Q: The target is a DUF3630 family protein from Agarivorans: MQQLANGIEVLSEHAVVTIAKQFSESQFLANAQQFVKQQQWQHAFVEQGADWQVLGFYIEQQLWWFRYDALSQGAWFECANSEHFLTSSAPLLVALNHANFD

The starting antibody Fv, numbered sequentially along each chain, is: VH: QVQLQESGPGLVKPSETLSLTCTVSGGSKRYLYSSWIRQPPGKGLEWIGYITDYRRTYYNPSLKSRVTISVDTAKNQFSLNLNSVTAADTAVYYCARRYFERDIETGRTRLGVVWGQGTPVTVSS VL: DIVMTQSPLSLPVTPGEPASMSCRSSQSLLQNDGYSWLDWYLQKPGQSPQLLIYLASYRASGVSDRFSGSGSGTNFTLKISRVEAEDVGVYYCMQRYKIPYTFGPGTKVDIK

Here is the predicted structure of the unmutated complex.
Amino acid sequence: MQQLANGIEVLSEHAVVTIAKQFSESQFLANAQQFVKQQQWQHAFVEQGADWQVLGFYIEQQLWWFRYDALSQGAWFECANSEHFLTSSAPLLVALNHANFD
Amino acid sequence: QVQLQESGPGLVKPSETLSLTCTVSGGSKRYLYSSWIRQPPGKGLEWIGYITDYRRTYYNPSLKSRVTISVDTAKNQFSLNLNSVTAADTAVYYCARRYFERDIETGRTRLGVVWGQGTPVTVSS
Amino acid sequence: DIVMTQSPLSLPVTPGEPASMSCRSSQSLLQNDGYSWLDWYLQKPGQSPQLLIYLASYRASGVSDRFSGSGSGTNFTLKISRVEAEDVGVYYCMQRYKIPYTFGPGTKVDIK
Repeated sequence: MQQLANGIEVLSEHAVVTIAKQFSESQFLANAQQFVKQQQWQHAFVEQGADWQVLGFYIEQQLWWFRYDALSQGAWFECANSEHFLTSSAPLLVALNHANFD
Repeated sequence: QVQLQESGPGLVKPSETLSLTCTVSGGSKRYLYSSWIRQPPGKGLEWIGYITDYRRTYYNPSLKSRVTISVDTAKNQFSLNLNSVTAADTAVYYCARRYFERDIETGRTRLGVVWGQGTPVTVSS
Repeated sequence: DIVMTQSPLSLPVTPGEPASMSCRSSQSLLQNDGYSWLDWYLQKPGQSPQLLIYLASYRASGVSDRFSGSGSGTNFTLKISRVEAEDVGVYYCMQRYKIPYTFGPGTKVDIK
């Protein structure tokens, strides 16, 4: 487990990057879509359930999920292929260091 | 190719528990959630509930007091238990799983749902 | 519960011609993300349902471009540009806006 500045936490054993920002259910997808658009990463999909939401996107060829859970109000990034997590997370960590979620 | 197959008894007595299992085979695609849906004879579809890939459950309020959906990851299965059944619970029961995949030809991600073939269940004395 | 209605309930079709059917919800399915959370399914005779359209207008994996969905909010349309014999079955719309997720009563498509 590796903690970085700005409340970013890398959980390499789970291929996850958590962020400290908490979202309301009405905020998450719009902010997530804007973040991915600002990075010019390719949109893949959106999906939701009763109290969870997911934005799929690509960093180059690697699929990532930006996930939200309403019960915790927490959000995190998950790399769909853990074998590529370390290399694929580097551009994500750079982007998060400069991110401003409303 | 991912495949789903329902199994369980086809006949259940009133007041007993209906127990069904959905077995997943044919590889491991990353998925979003696994659902149970039923279809009474000659009628439309009714959503029973789903369980997420991180084991949160959501149920139709009309069934919530009687239903449990669970996962056995070691057996690559998920299950439905419906307590205290009546004749109104007679239906074909389907399991389904929502997933995504990248279309090799276009490079675009598309969402899909894989359904089992369905298993008829009759509740009869 | 969100009530879904469909019209027509029975739709006789001629192969080679277009077909259209509609779905209406008792409340808006438009989420703050800009999407309407409405799916279309086809259940062919003796088969389990298959997803055709999600989020009102996106074709699911493996679905022919003869199928298209449109609409937003409370009013939705599924169109088949050229009907084929294998298109017979019951077409259901389903809302995934809030639980309980609910299906419409279906539009039964048959060859005339």

A: Every structure and outcome here is a computed prediction, not a laboratory measurement.

Q: Estimate whether VH T109R + VL Y101H improves, impairs or maintains binding.

A: It likely impairs predicted binding, so the starting design remains the parent. VH T109 rests against target A44 and hydrogen-bonds to target Y58, while VL Y101 only grazes target Q48, G49 and A50. The mutant cannot be placed reliably on the target. Arginine may be too long for the threonine's spot, but neither substitution is tested alone.

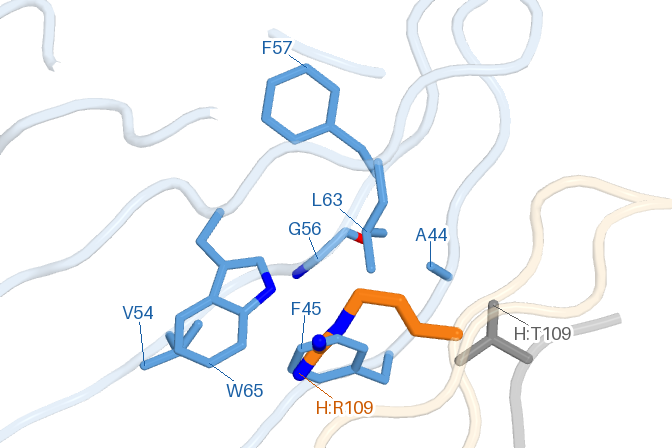
VH T109R is overlaid on the parent's pose near target A44, F45 and L63, with the old side chain gray, the new one orange and target residues blue. These views use one predicted model apiece and draw its polar contacts as dashes; the description keeps to bonds found in a majority of the models.

Q: Will the target be bound less tightly after VH L32H + VH F100W?

A: Yes, less tightly, by prediction. In the parent, both residues lie against target F45 and W65, with VH L32 also reaching target E47 and VH F100 target L63. The new contacts are uncertain, but a polar histidine or a bulkier tryptophan could fit this largely hydrophobic patch poorly.

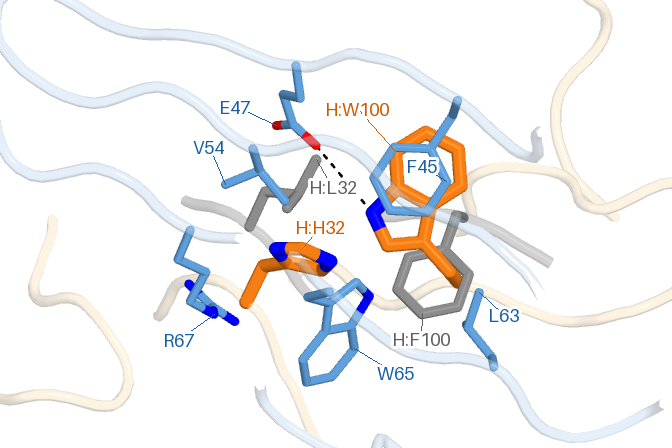
VH L32H + VH F100W is shown with target F45, E47, L63 and W65.

Q: Following VH Y54F + VH R56K + VL Y35P + VL I99L, how does the mutant compare with the parent?

A: It is predicted to bind worse. The parent's VH Y54 leans on target R67, VH R56 forms salt bridges with target D51 and D69, VL Y35 meets target V46, and VL I99 meets target A50. No dependable pose emerges for the mutant. Proline, which can distort a loop, is the most drastic change, though any of the four could contribute.

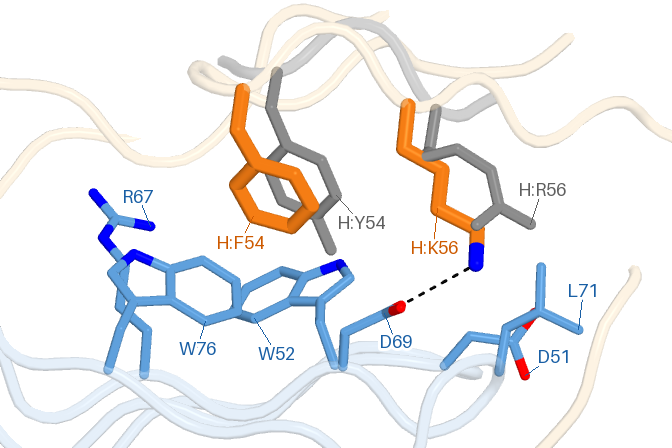
VH Y54F + VH R56K is shown with target D51, R67 and D69.

Q: Does VH R56F + VL Y101H improve, impair or maintain binding?

A: It likely impairs binding in the prediction, which leaves the mutant's placement unresolved. Phenylalanine cannot replace the salt bridges from VH R56 to target D51 and D69. That is a plausible cause, although the histidine at the lightly contacting VL position 101 may share the blame.

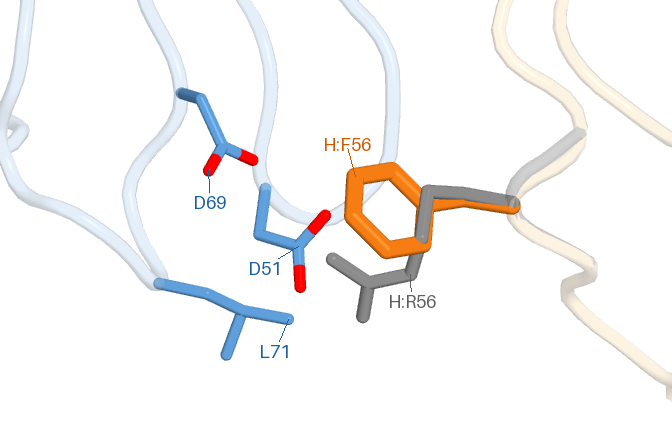
VH R56F is overlaid on the parent's pose beside target D51, D69 and L71.

Q: Will the target be held less tightly after VL N32S?

A: Yes, a looser hold is expected. VL N32, in CDR-L1, touches S26 on a target helix. Serine is shorter and may not reach it, but the mutant's pose is too uncertain to confirm that.

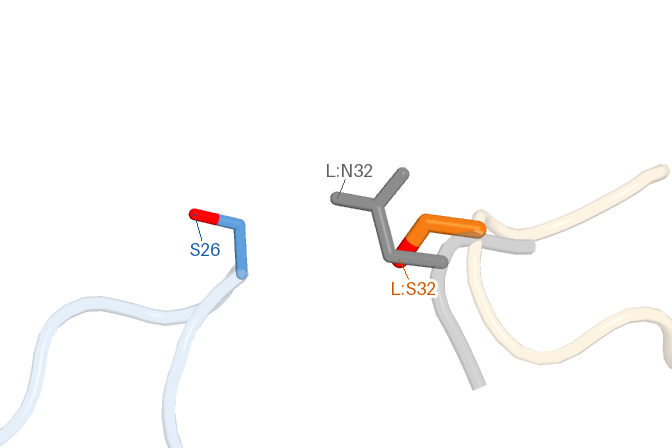
VL N32S is shown beside target S26.

Q: With VL W37Q, how does binding compare with the parent's?

A: It is computed to be worse. VL W37 spreads its ring across V46, E47 and Q48 on a target strand. Glutamine's contacts cannot be assigned, but it probably fails to replace that broad, flat surface.

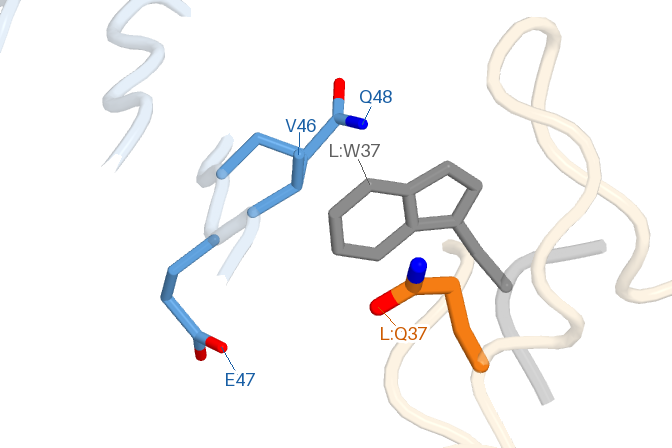
VL W37Q is shown with target V46, E47 and Q48.

Q: What is your estimate for VH L32A + VL N32S: improved, impaired or maintained binding?

A: Impaired binding is predicted, with no trustworthy pose. Alanine would give up much of VH L32's contact with target F45, E47 and W65. However, VL N32S, beside target S26, is already unfavorable alone, so the alanine's own cost is unknown.

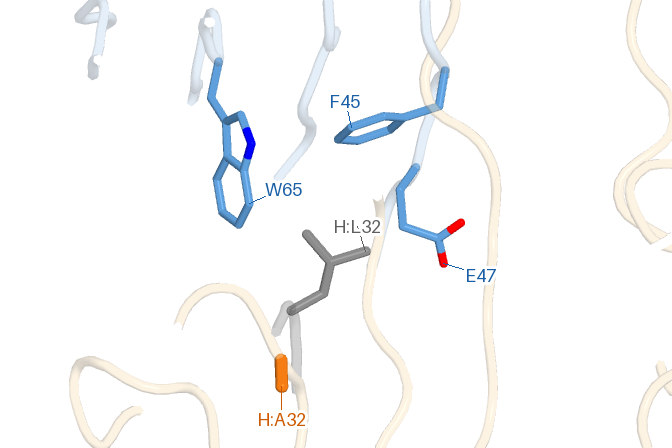
VH L32A is overlaid on the parent's pose near target F45, E47 and W65.

Q: Will VH Y50H loosen the hold on the target?

A: Yes, the modelled hold is weaker. VH Y50 hydrogen-bonds to the backbone of target A50, and both presses on and hydrogen-bonds to target W52. The smaller histidine may be unable to span those partners, though its position is unclear.

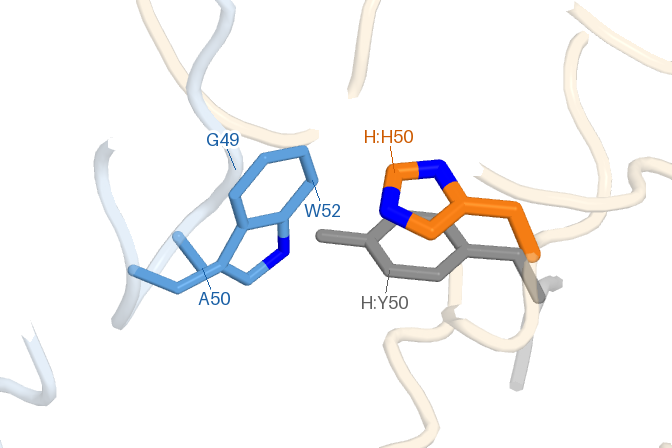
VH Y50H is shown with target G49, A50 and W52.

Q: Following VH R30H + VH T52D + VH Y54R + VH F100H, how does the mutant compare?

A: It is predicted to bind better and becomes the parent. VH H30 gives up a salt bridge to target E78 but removes a positive charge near target R67. It keeps touching target W65 and adds hydrogen bonds to target N81 and the target A80 backbone. VH D52 adds a hydrogen bond to the existing contact with target W52. VH R54 lies against target W76 instead of R67, and VH H100 keeps target F45 and L63 but loses W65.

Elsewhere, VL Y35 gains a hydrogen bond to target Q33, while VH L32 loses target W65 and VH Y58 loses target W52. The new hydrogen bonds and reduced repulsion may explain the gain, but no single substitution can be credited.

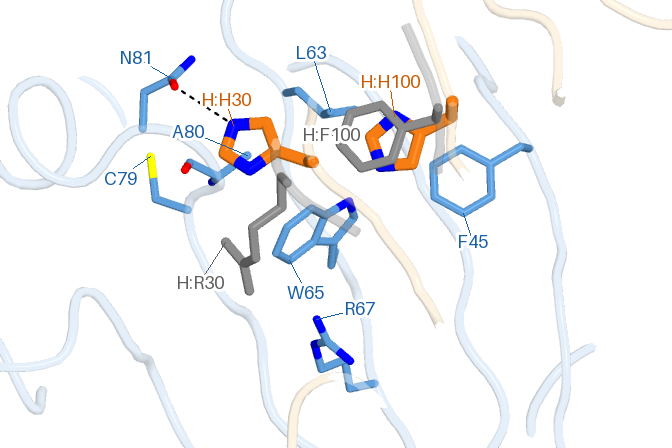
VH R30H + VH F100H is shown with target F45, L63, W65, R67, A80 and N81.

Q: Estimate whether VH R56I + VH T109L improves, impairs or maintains binding.

A: It likely impairs predicted binding severely, and no clear pose remains. Isoleucine cannot form VH R56's salt bridges to target D51 and D69, and leucine lacks the hydroxyl through which VH T109 bonds to target Y58. Either polar loss could matter.

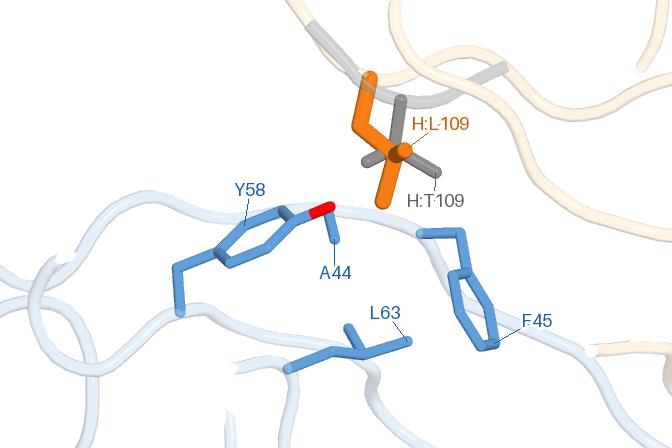
VH T109L is shown with target A44, F45, Y58 and L63.

Q: Will the target be bound less tightly after VL Y97R?

A: No, far more tightly by prediction, and this mutant becomes the parent. Tyrosine and arginine alike only brush target Q48. Elsewhere, VH L32 regains target W65, and the VL D33 backbone hydrogen-bonds to target Q33. The effect may be indirect, since the local contacts do not explain its size.

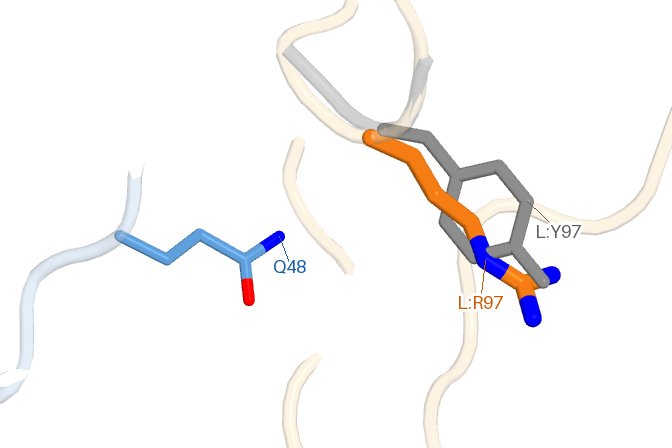
VL Y97R is shown near target Q48.

Q: Following VL R96I + VL I99M, how does the mutant compare with the parent?

A: It is expected to bind far worse, and its contacts are unresolved. VL R96 forms a salt bridge with target E47, and VL I99 sits against target A50. Losing the charge pair seems the likelier cause, but the methionine's effect cannot be separated.

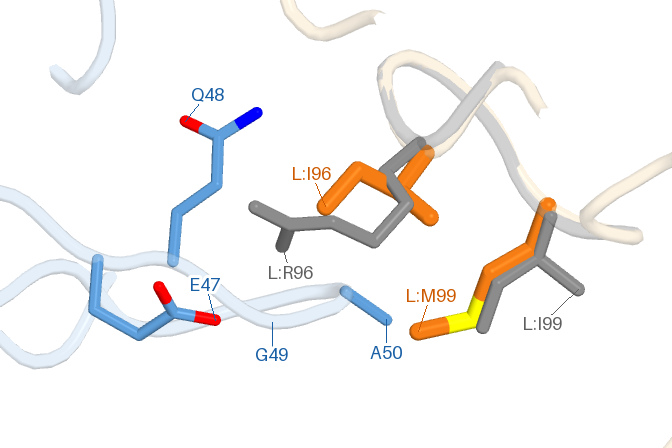
VL R96I + VL I99M is overlaid on the parent's pose near target E47, Q48, G49 and A50.

Q: Is VH G112K likely to improve, impair or maintain binding?

A: It likely improves modelled binding and is carried forward. Neither glycine nor lysine makes steady contact with the target here, but the VL R96 backbone gains a hydrogen bond to target Q48. Replacing a flexible glycine might steady CDR-H3, although the contacts do not establish that.

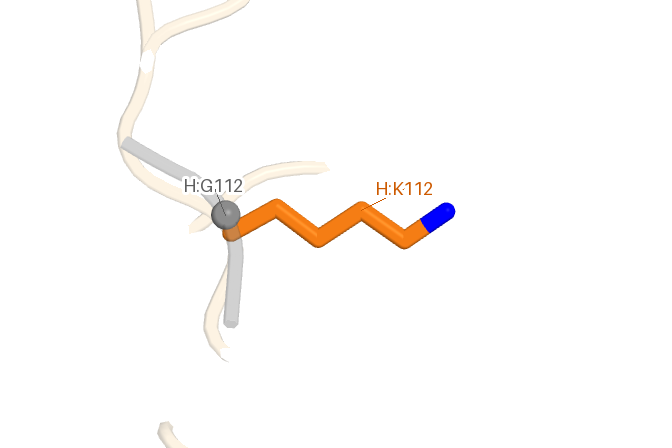
VH G112K is shown with no target residue close enough to draw.

Q: Will binding be weaker after VL D33A?

A: No, it is predicted to be about equally tight, and the parent keeps its aspartate. Alanine retains contact with target L29 and adds target A30, but the backbone hydrogen bond to target Q33 goes. Meanwhile, the VL R97 backbone bonds to target Q48, and VH L32 loses target F45. These changes appear to cancel.

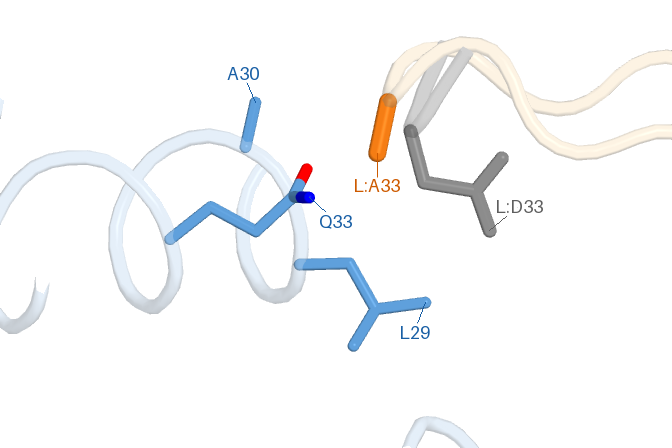
VL D33A is shown with target L29, A30 and Q33.

Q: After VH R108E + VL I99V, how does binding compare with the parent's?

A: It is computed to be better, and both substitutions are kept. VH position 108 only skims target Q42 with either charge, and valine meets target A50 as isoleucine does. VH R56 gains contact with target L71, but these small changes do not reveal which substitution helps.

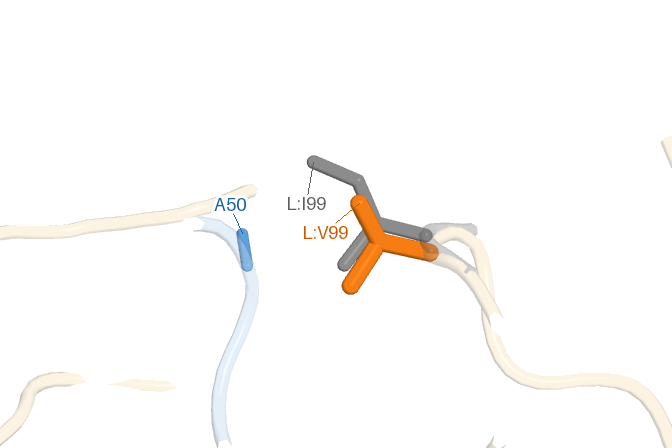
VL I99V is shown beside target A50.

Q: Estimate whether VL Q31Y + VL W37N improves, impairs or maintains binding.

A: It likely impairs predicted binding greatly, so the parent stands. VL Y31 trades a hydrogen bond to target Q48 for packing there and bonds to target E25 and Q53. VL N37 hydrogen-bonds to target Q48 but loses tryptophan's coverage of target V46, E47 and Q48.

Hydrogen bonds also form from VH T109 to target Y58 and from VL R96 to the target Q48 backbone, while VH L32, Y33 and Y50 lose target V54, E47 and G49, respectively. Together with VL W37Q, this suggests that polar contacts cannot replace the large ring.

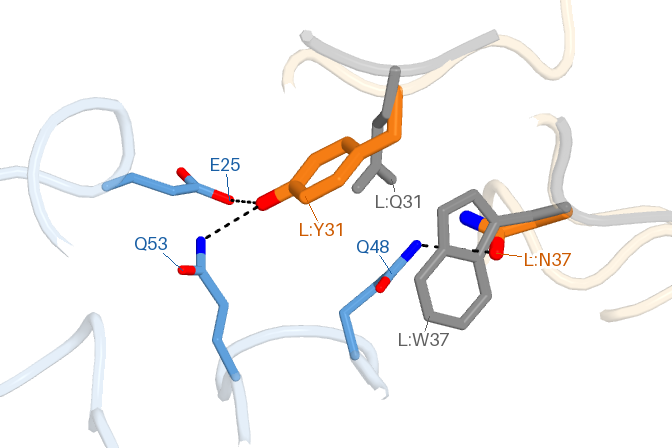
VL Q31Y + VL W37N is shown near target E25, Q48 and Q53, with the parent overlaid on the mutant's pose.

Q: Which design is best overall?

A: It carries R30H + T52D + Y54R + F100H + R108E + G112K in VH and Y97R + I99V in VL. Its interface is confidently modelled, and it is predicted to bind far better than the start. Its sequence is: VH: QVQLQESGPGLVKPSETLSLTCTVSGGSKHYLYSSWIRQPPGKGLEWIGYIDDRRRTYYNPSLKSRVTISVDTAKNQFSLNLNSVTAADTAVYYCARRYHERDIETGETRLKVVWGQGTPVTVSS VL: DIVMTQSPLSLPVTPGEPASMSCRSSQSLLQNDGYSWLDWYLQKPGQSPQLLIYLASYRASGVSDRFSGSGSGTNFTLKISRVEAEDVGVYYCMQRRKVPYTFGPGTKVDIK

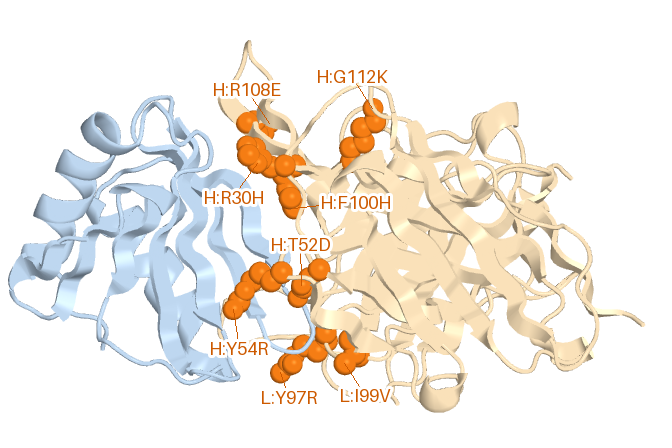
The whole final complex shows the target in pale blue, the binder in pale orange and the side chains that differ from the start as orange spheres.

Q: What does this target want from a binder?

A: The predictions favor broad coverage of the target strand from F45 to Q48, with a large aromatic at VL W37 and a hydrophobic side chain at VH L32. They also favor matched charges: VL R96 and VH R98 against target E47, VH R56 against target D51 and D69, and VH D53 against target R67. Hydrogen bonds from VH Y50 and VL N32 reach the target backbone at A50 and S26. VH H30, D52, R54 and H100 are favored as a group, around the target's aromatic F45, W52, W65 and W76. VL R97 and VH K112 help despite little direct contact.

The predictions disfavor small polar replacements for VL W37, histidine for VH Y50 and serine for VL N32. Replacing VH L32, VH R56, VH T109 or VL R96 also looks risky, though that evidence comes only from combined substitutions.